A helical minibinder against a Weissella putative dUTP diphosphatase

A phenylalanine on one of the target's loops stood out in this site, with the turn between the binder's first two helices wrapped around it. The target was a putative dUTP diphosphatase from Weissella, or possibly one domain of it, and the binder was a 63-residue miniprotein. Nothing was measured at the bench; every structure and every effect on binding here was computed.

Target sequence: MKFLNNNNIEIKLSKSVNFPGFEVLMPKSMVIESQLDNPFFKEFKGVNILQFPKKMKGFRNNSDLEQLFDPVKINLGIKPILEENQVAIFQPDINTLTMHKLQGSSQLFANGEEISPSFINYGMHEAKLEKDTVIGDIIVLRTSI

Starting binder: SEKEEAKQEFRELLAYLANKNPDIAKHIIKNLKKLYVKKESVGPMSREDVIEVFDEILDELDQ

Structure prediction before any mutation:
Amino acid sequence: MKFLNNNNIEIKLSKSVNFPGFEVLMPKSMVIESQLDNPFFKEFKGVNILQFPKKMKGFRNNSDLEQLFDPVKINLGIKPILEENQVAIFQPDINTLTMHKLQGSSQLFANGEEISPSFINYGMHEAKLEKDTVIGDIIVLRTSI
Amino acid sequence: SEKEEAKQEFRELLAYLANKNPDIAKHIIKNLKKLYVKKESVGPMSREDVIEVFDEILDELDQ
């Protein structure tokens, strides 16, 4: 089993400290905007949205609110090269999630699939994920199918 | 009354968010409450009225 970058050049990942997996670092500095940066909430930050009941009645058809819960996908620049009976699991780093008020879950990735986990920033501020910050781990599992 | 209409519209907005994604909405609503805790009276609703609506919805999300 090996890992390639997005240009199909072999890369080497460090082993995880606490379990049989591979540590994944941010390939470059990236920003995940807060859900409070949604344009609808700009009007809340303008202080007086509660004075305008007519303005609030339109929220059910507001496309910015419809997208509020859409996760942000982050491409980590890694492709696993797996055997036929293997799958890769990306596990987000709990400390990084907590530090940056991010929600993320474990995600499965197949042979040759770009590892692109999704996150939601439920904090008040943008999350600045610096290059070489630990973002999670990859665990390769073998299936009986 | 104008006050009660404003409170009801605010409740409906927060309930809409809560129905879309209860777990994420809970965090968003808590963060919005933090923004409004420092504000003076907002239109027909007092600061206390605004906080009451926030807490009402947050209590429902905790059940």
């Amino acid at each position: 089993m090996k890992f390639l970058n997005n240009n199909n050049i072999e890369i080497k990942l460090s082993k995880s400290v606490n379990f049989p997996g591979f540590e994944v670092l941010m390939p470059k500095s990236m920003v995940i905007e807060s859900q409070l940066d949604n344009p609808f909430f700009k009007e809340f930050k303008g202080v007086n949205i509660l004075q305008f009941p007519k303005k609030m009645k339109g929220f059910r058809n507001n496309s910015d609110l419809e997208q509020l819960f859409d996760p942000v996908k982050i491409n980590l620049g890694i492709k696993p090269i797996l055997e036929e009976n293997q799958v890769a699991i990306f596990q987000p780093d709990i400390n990084t999630l907590t530090m940056h008020k991010l929600q993320g879950s474990s995600q499965l990735f197949a042979n040759g699939e770009e590892i692109s986990p999704s996150f939601i920033n439920y904090g008040m501020h943008e999350a600045k994920l610096e290059k070489d910050t630990v973002i999670g781990d990859i665990i390769v599992l073998r299936t009986s199918i | 009354s104008e006050k009660e209409e404003a409170k009801q519209e605010f409740r409906e907005l927060l309930a809409y968010l809560a129905n879309k994604n209860p777990d994420i909405a809970k965090h968003i609503i808590k963060n919005l409450k933090k923004l409004y805790v420092k504000k003076e009276s907002v239109g027909p609703m007092s600061r206390e009225d605004v906080i009451e609506v926030f807490d009402e919805i947050l209590d429902e999300l905790d059940q």

That phenylalanine was F69, part of a largely hydrophobic target surface that also included F40, F41, F44, F59, Y122 and M124. Each mutant was made from the best design so far, the incumbent, and compared with it.

L13H changed a leucine in the binder's first helix that lay against target F40 and F59. The modeled complex suggested looser binding than for the incumbent. No reliable pose emerged, but a polar imidazole was probably a poor substitute for leucine between those rings.

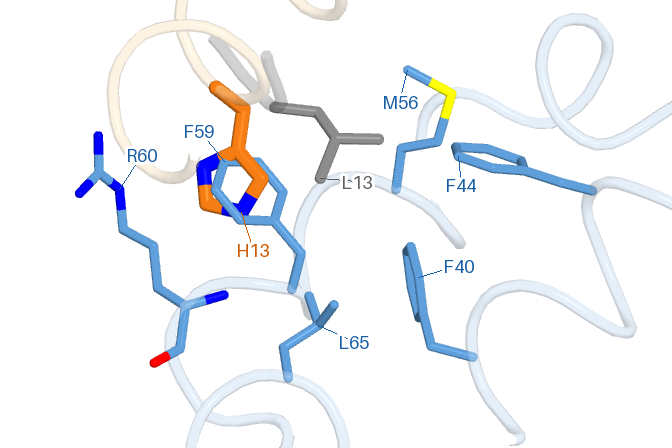
L13H laid onto the earlier design's pose near F40 and F59, with the old side chain gray, the new one orange and target residues blue. Only one of the repeated predictions is pictured each time, with dashes for its possible hydrogen bonds; the discussion ignores those that don't recur across predictions.

N21Q lengthened an asparagine in the binder's turn that touched target F69. This mutant was thought to be about as able to bind as the incumbent, and was not kept. Glutamine still met F69, and binder V42 and M45 picked up target F52. The turn apparently accommodated either amide.

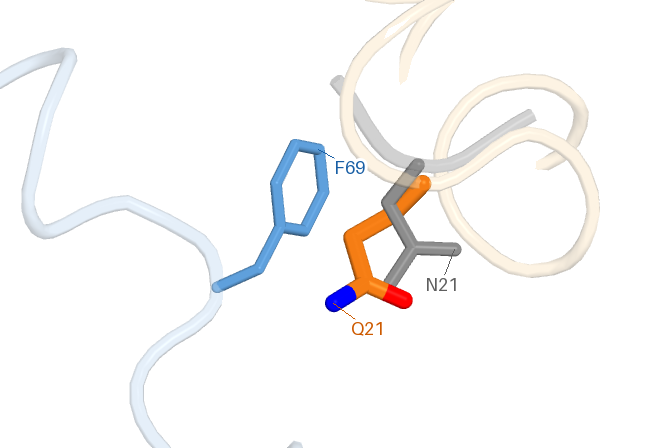
N21Q beside target F69.

L13K put lysine in place of the binder leucine resting on target F40 and F59. Predicted binding deteriorated, and the complex could not be modeled with confidence. Lysine's methylenes can lie along a ring, but its charged tip was presumably costly in such nonpolar surroundings.

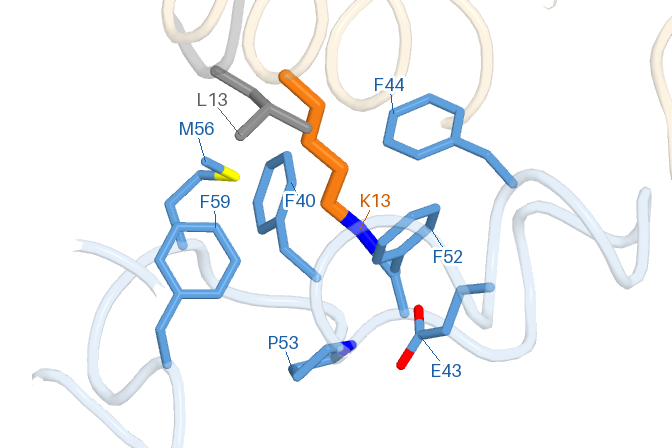
L13K among target F40, F44, M56 and F59.

I28N altered an isoleucine in the binder's second helix that contacted target Q35, F41, L68 and F69. It seemed to diminish affinity in the calculation. There was no dependable pose to inspect, though a small amide would likely cover that greasy patch poorly and shed water without finding hydrogen-bond partners.

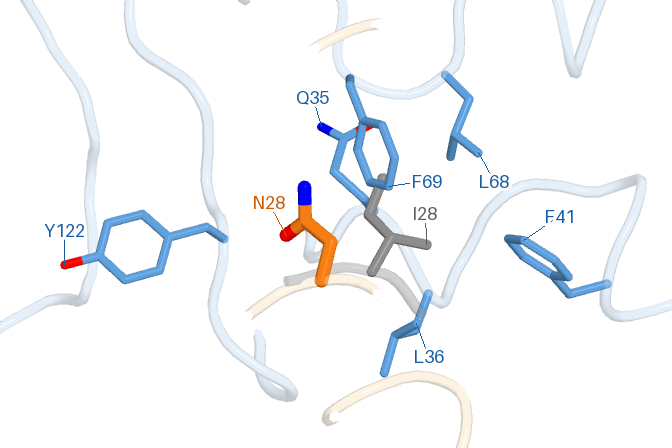
I28N with target Q35, F41, L68 and F69.

E12Y replaced a glutamate in the binder's first helix that only grazed target F59. It was best read as neutral for predicted binding, and the incumbent stayed. The tyrosine did settle on F59, and binder V42 and M45 reached target F52, but the added contact brought no evident benefit.

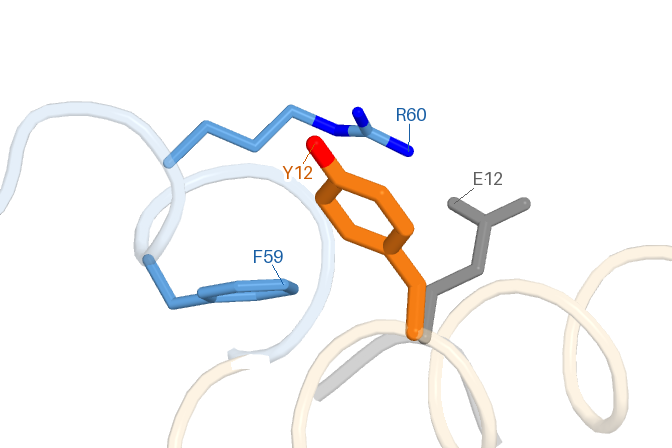
E12Y next to target F59 and R60.

E12F tried phenylalanine for the same binder glutamate at the fringe of target F59. The model suggested essentially unchanged binding, so this too was set aside. The ring met target F59 and R60, binder E9 reached target M56, and binder V42 and M45 again found target F52. Position 12 was probably too peripheral for either ring to matter.

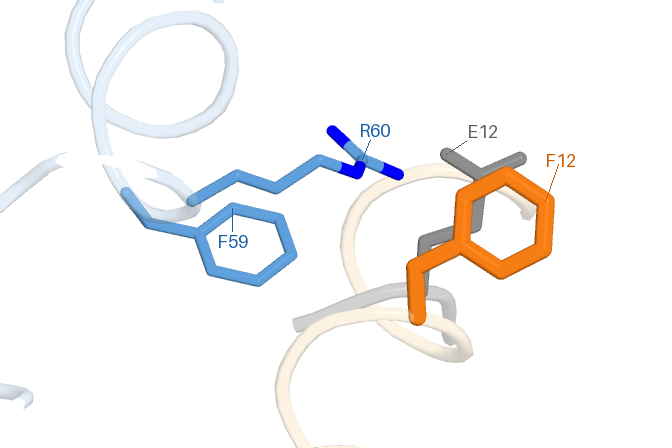
E12F next to target F59 and R60.

Y16D exchanged the binder tyrosine lying on target F59 and L65 for aspartate. The mutant was expected to be less able to bind, and it gave no convincing pose. A short carboxylate could hardly replace a broad ring over those side chains, and aspartate is a poor helix former besides.

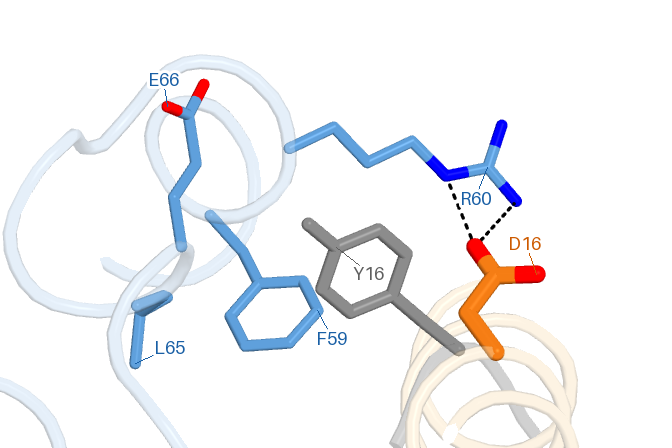
Y16D with target F59, R60, L65 and E66.

N31Q extended a binder asparagine in the second helix that hydrogen-bonded to the backbone of target Y122 and touched M124. Computed binding fell below the incumbent's, with the placement left uncertain. A backbone partner has little freedom to move, so the extra methylene may have carried the amide past it.

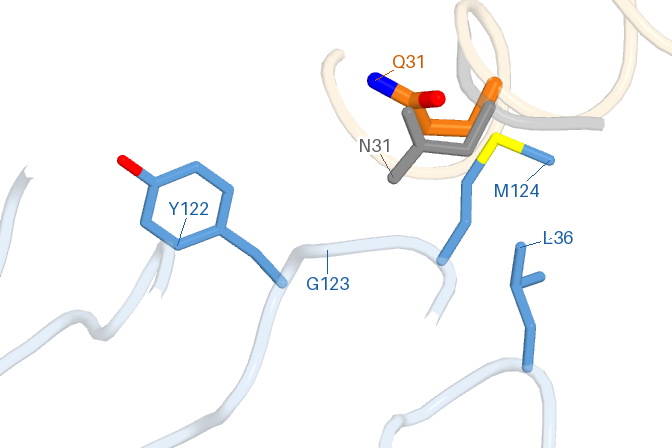
N31Q near target L36, Y122, G123 and M124.

L13I swapped the binder leucine on target F40 and F59 for its isomer. Modeled affinity appeared to drop, again without a trustworthy pose. With histidine, lysine and isoleucine all faring worse, hydrophobicity alone did not seem sufficient; the position probably called for leucine's particular shape.

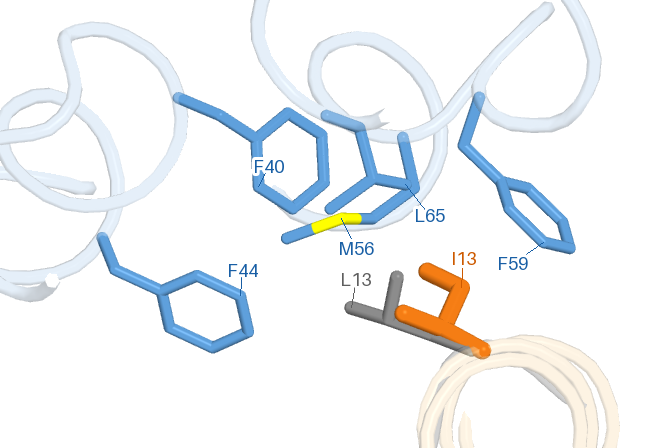
L13I among target F40, F44, M56, F59 and L65.

Y36L changed a tyrosine late in the binder's second helix that rested on target F44. This amounted to a predicted upgrade, and the mutant became the incumbent. Leucine kept F44, while binder N31, K39 and V42 gained target L36, I49 and F52, respectively, and binder K34 lost target M124. The smaller side chain may have let the helix and following loop sit closer.

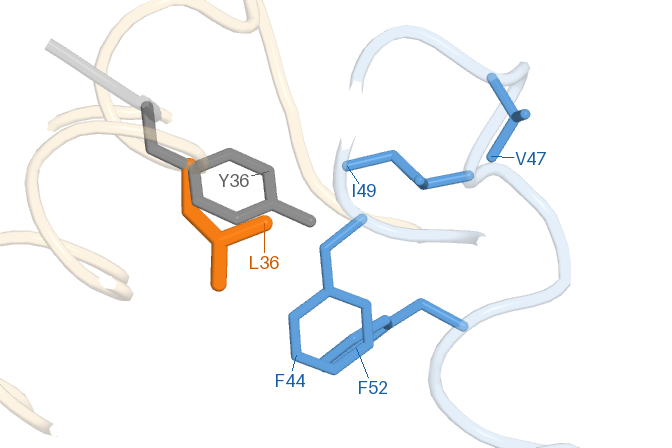
Y36L with target F44, V47, I49 and F52.

K39F put a ring on the binder loop after the second helix, where lysine touched target I49. The modeled complex pointed to weaker binding, and the mutation was not kept. Phenylalanine retained I49, and binder I28 gained target F41 and L68 as binder L17 gained target F69. However, binder K20 lost its hold on target E66 and L68, including a hydrogen bond to the E66 backbone. The cost may have lain in that distant shift more than in the ring itself.

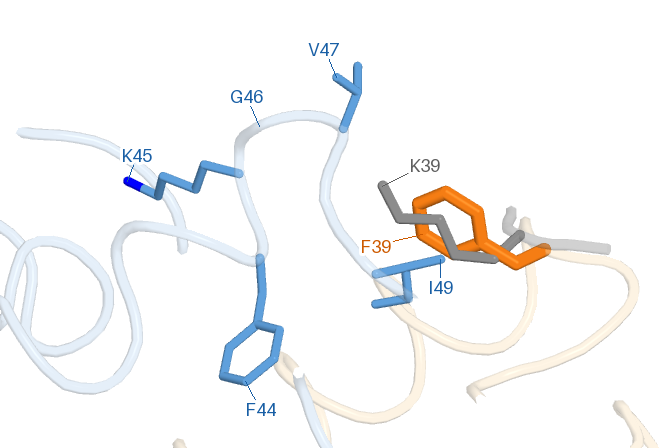
K39F near target F44, G46, V47 and I49.

D23E lengthened an aspartate in the binder's turn that hardly reached target Q103. The mutant was predicted to be far less able to bind, and no credible pose was found. So slight a contact did not explain that. Aspartate often caps the start of a helix, a job glutamate does less well, so the damage may have been within the binder.

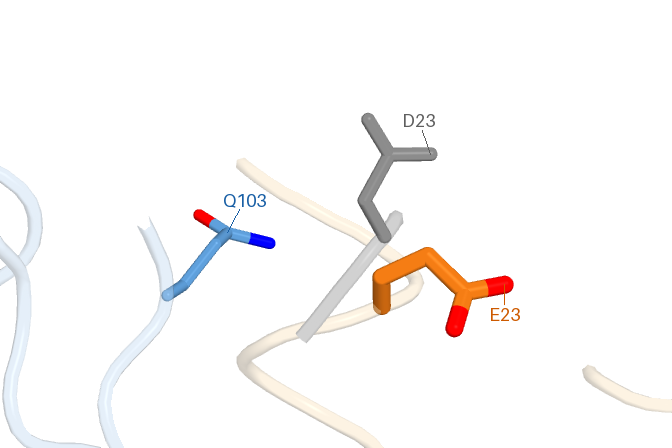
D23E beside target Q103.

V42I added a methyl group to a binder loop valine that sat against target F52. Predicted binding deteriorated sharply, and the pose was unresolved. There may have been no room for the extra carbon, though without a dependable structure that remained a guess.

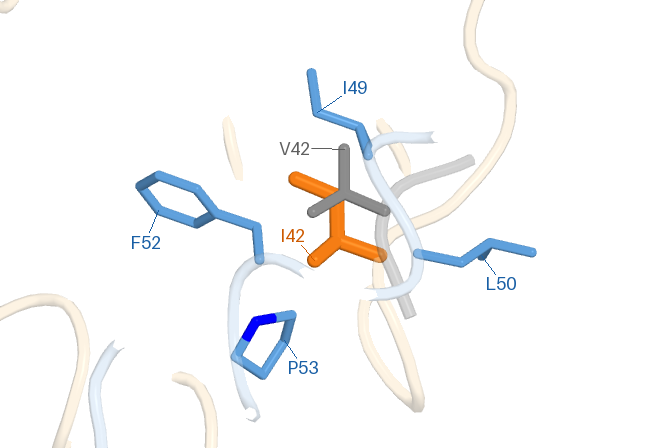
V42I near target I49, L50, F52 and P53.

L17I moved the branch point of a leucine in the binder's first helix that touched target F41. It appeared to enhance computed affinity greatly, and it was carried forward. Isoleucine held F41 and also reached target L68 and F69, although binder K20 stopped packing against target E66. Branching nearer the backbone apparently suited the hollow among these hydrophobic residues.

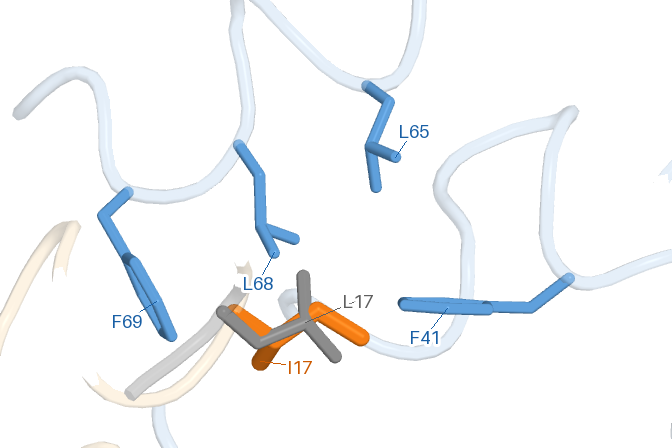
L17I among target F41, L65, L68 and F69.

K39F was then made on the incumbent carrying Y36L and L17I, where the binder lysine touched target I49 and hydrogen-bonded to the G46 backbone. Here it counted as a gain in predicted binding and was adopted. The ring lay on target F44 as well as I49; binder E9 gained target F59, and binder F10 and V42 let go of target F52. Perhaps I17 steadied the pose enough for the ring to reach F44 without disturbing K20. The same mutation had given opposite results in backgrounds one residue apart.

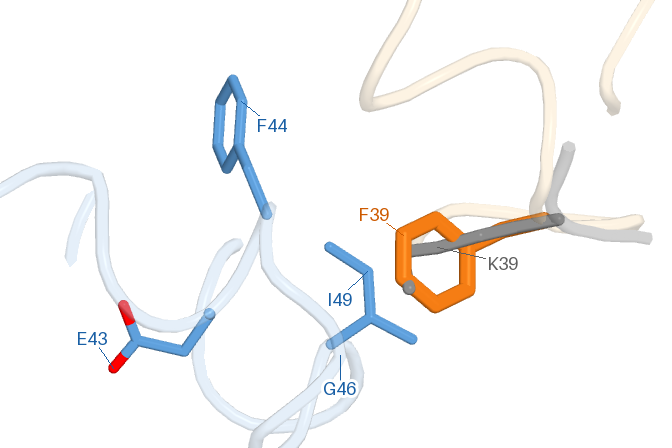
K39F near target E43, F44, G46 and I49.

G43V gave a side chain to a binder loop glycine that just brushed target P53. The model suggested much looser binding. Valine made no more of P53, and although binder F39 gained target V47 and binder V42 regained target F52, binder E9 lost target M56 and F59, and binder E12 lost F59 too. The loop may have needed a backbone conformation that glycine allows and valine resists, with the strain passed on to the first helix.

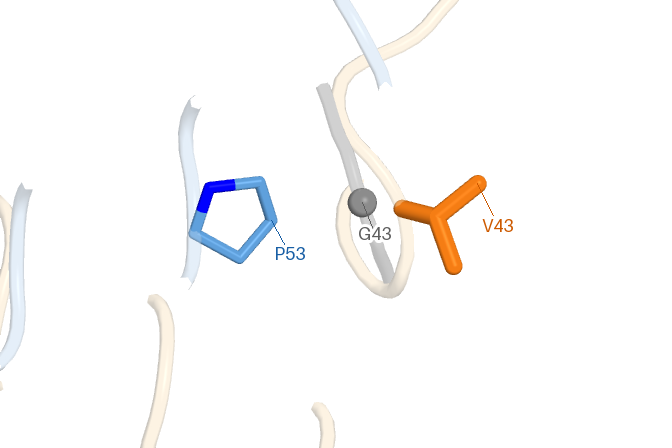
G43V beside target P53.

I24V trimmed an isoleucine in the binder's turn that contacted target F69, Q103, I120 and Y122. The mutant was expected to be better able to bind, and it replaced the incumbent. Valine gave up I120 but kept the others. Binder I17, F39 and M45 gained target L65, N48 and M56, respectively, while binder I28 lost target Q35. Less bulk at the turn may have let the whole binder seat more closely.

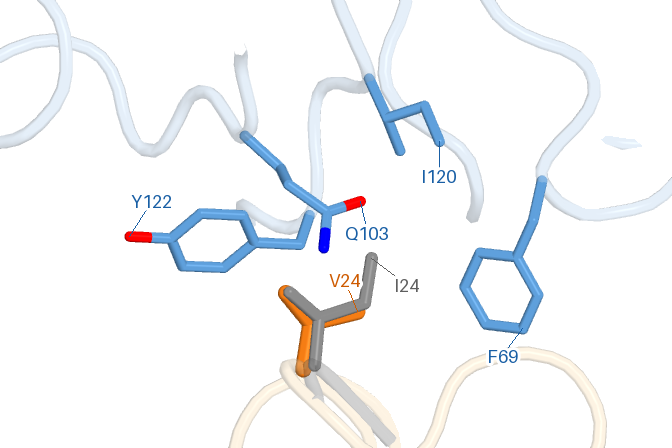
I24V with target F69, Q103, I120 and Y122.

The best design overall thus carried L17I, I24V, Y36L and K39F. It was predicted to bind far better than the starting binder, with a confidently modeled interface.

Final binder: SEKEEAKQEFRELLAYIANKNPDVAKHIIKNLKKLLVKFESVGPMSREDVIEVFDEILDELDQ

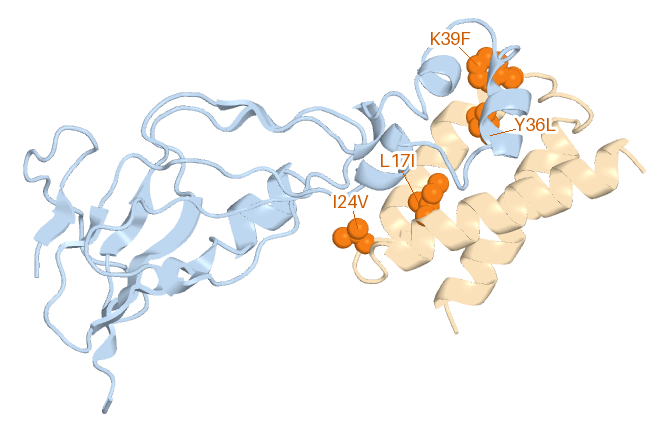
The final complex, with the target pale blue, the binder pale orange and side chains that differ from the start as orange spheres.

For this target, the predictions favored closely fitted hydrophobic side chains. Around target F69 they preferred isoleucine at binder 17, valine at 24 and isoleucine at 28. Beside target F59 they favored leucine at binder 13 and tyrosine at 16, whereas rings at 12 added nothing evident over the glutamate, which formed a salt bridge with target R60 in the final model. Over target F44 and I49 they favored leucine at binder 36 and phenylalanine at 39, the latter only once I17 was present. Among polar contacts, asparagine at binder 31 was preferred to glutamine against the target Y122 backbone, while position 21 accepted either. Binder K20 and K38 also hydrogen-bonded to target backbone, but neither was varied.

The predictions argued against polar or charged replacements at binder 13, 16 and 28, and most strongly against enlarging the binder loop residues D23, V42 and G43, however little they touched the target. Even leucine and isoleucine were not interchangeable: the swap that helped predicted binding at 17 hurt it at 13.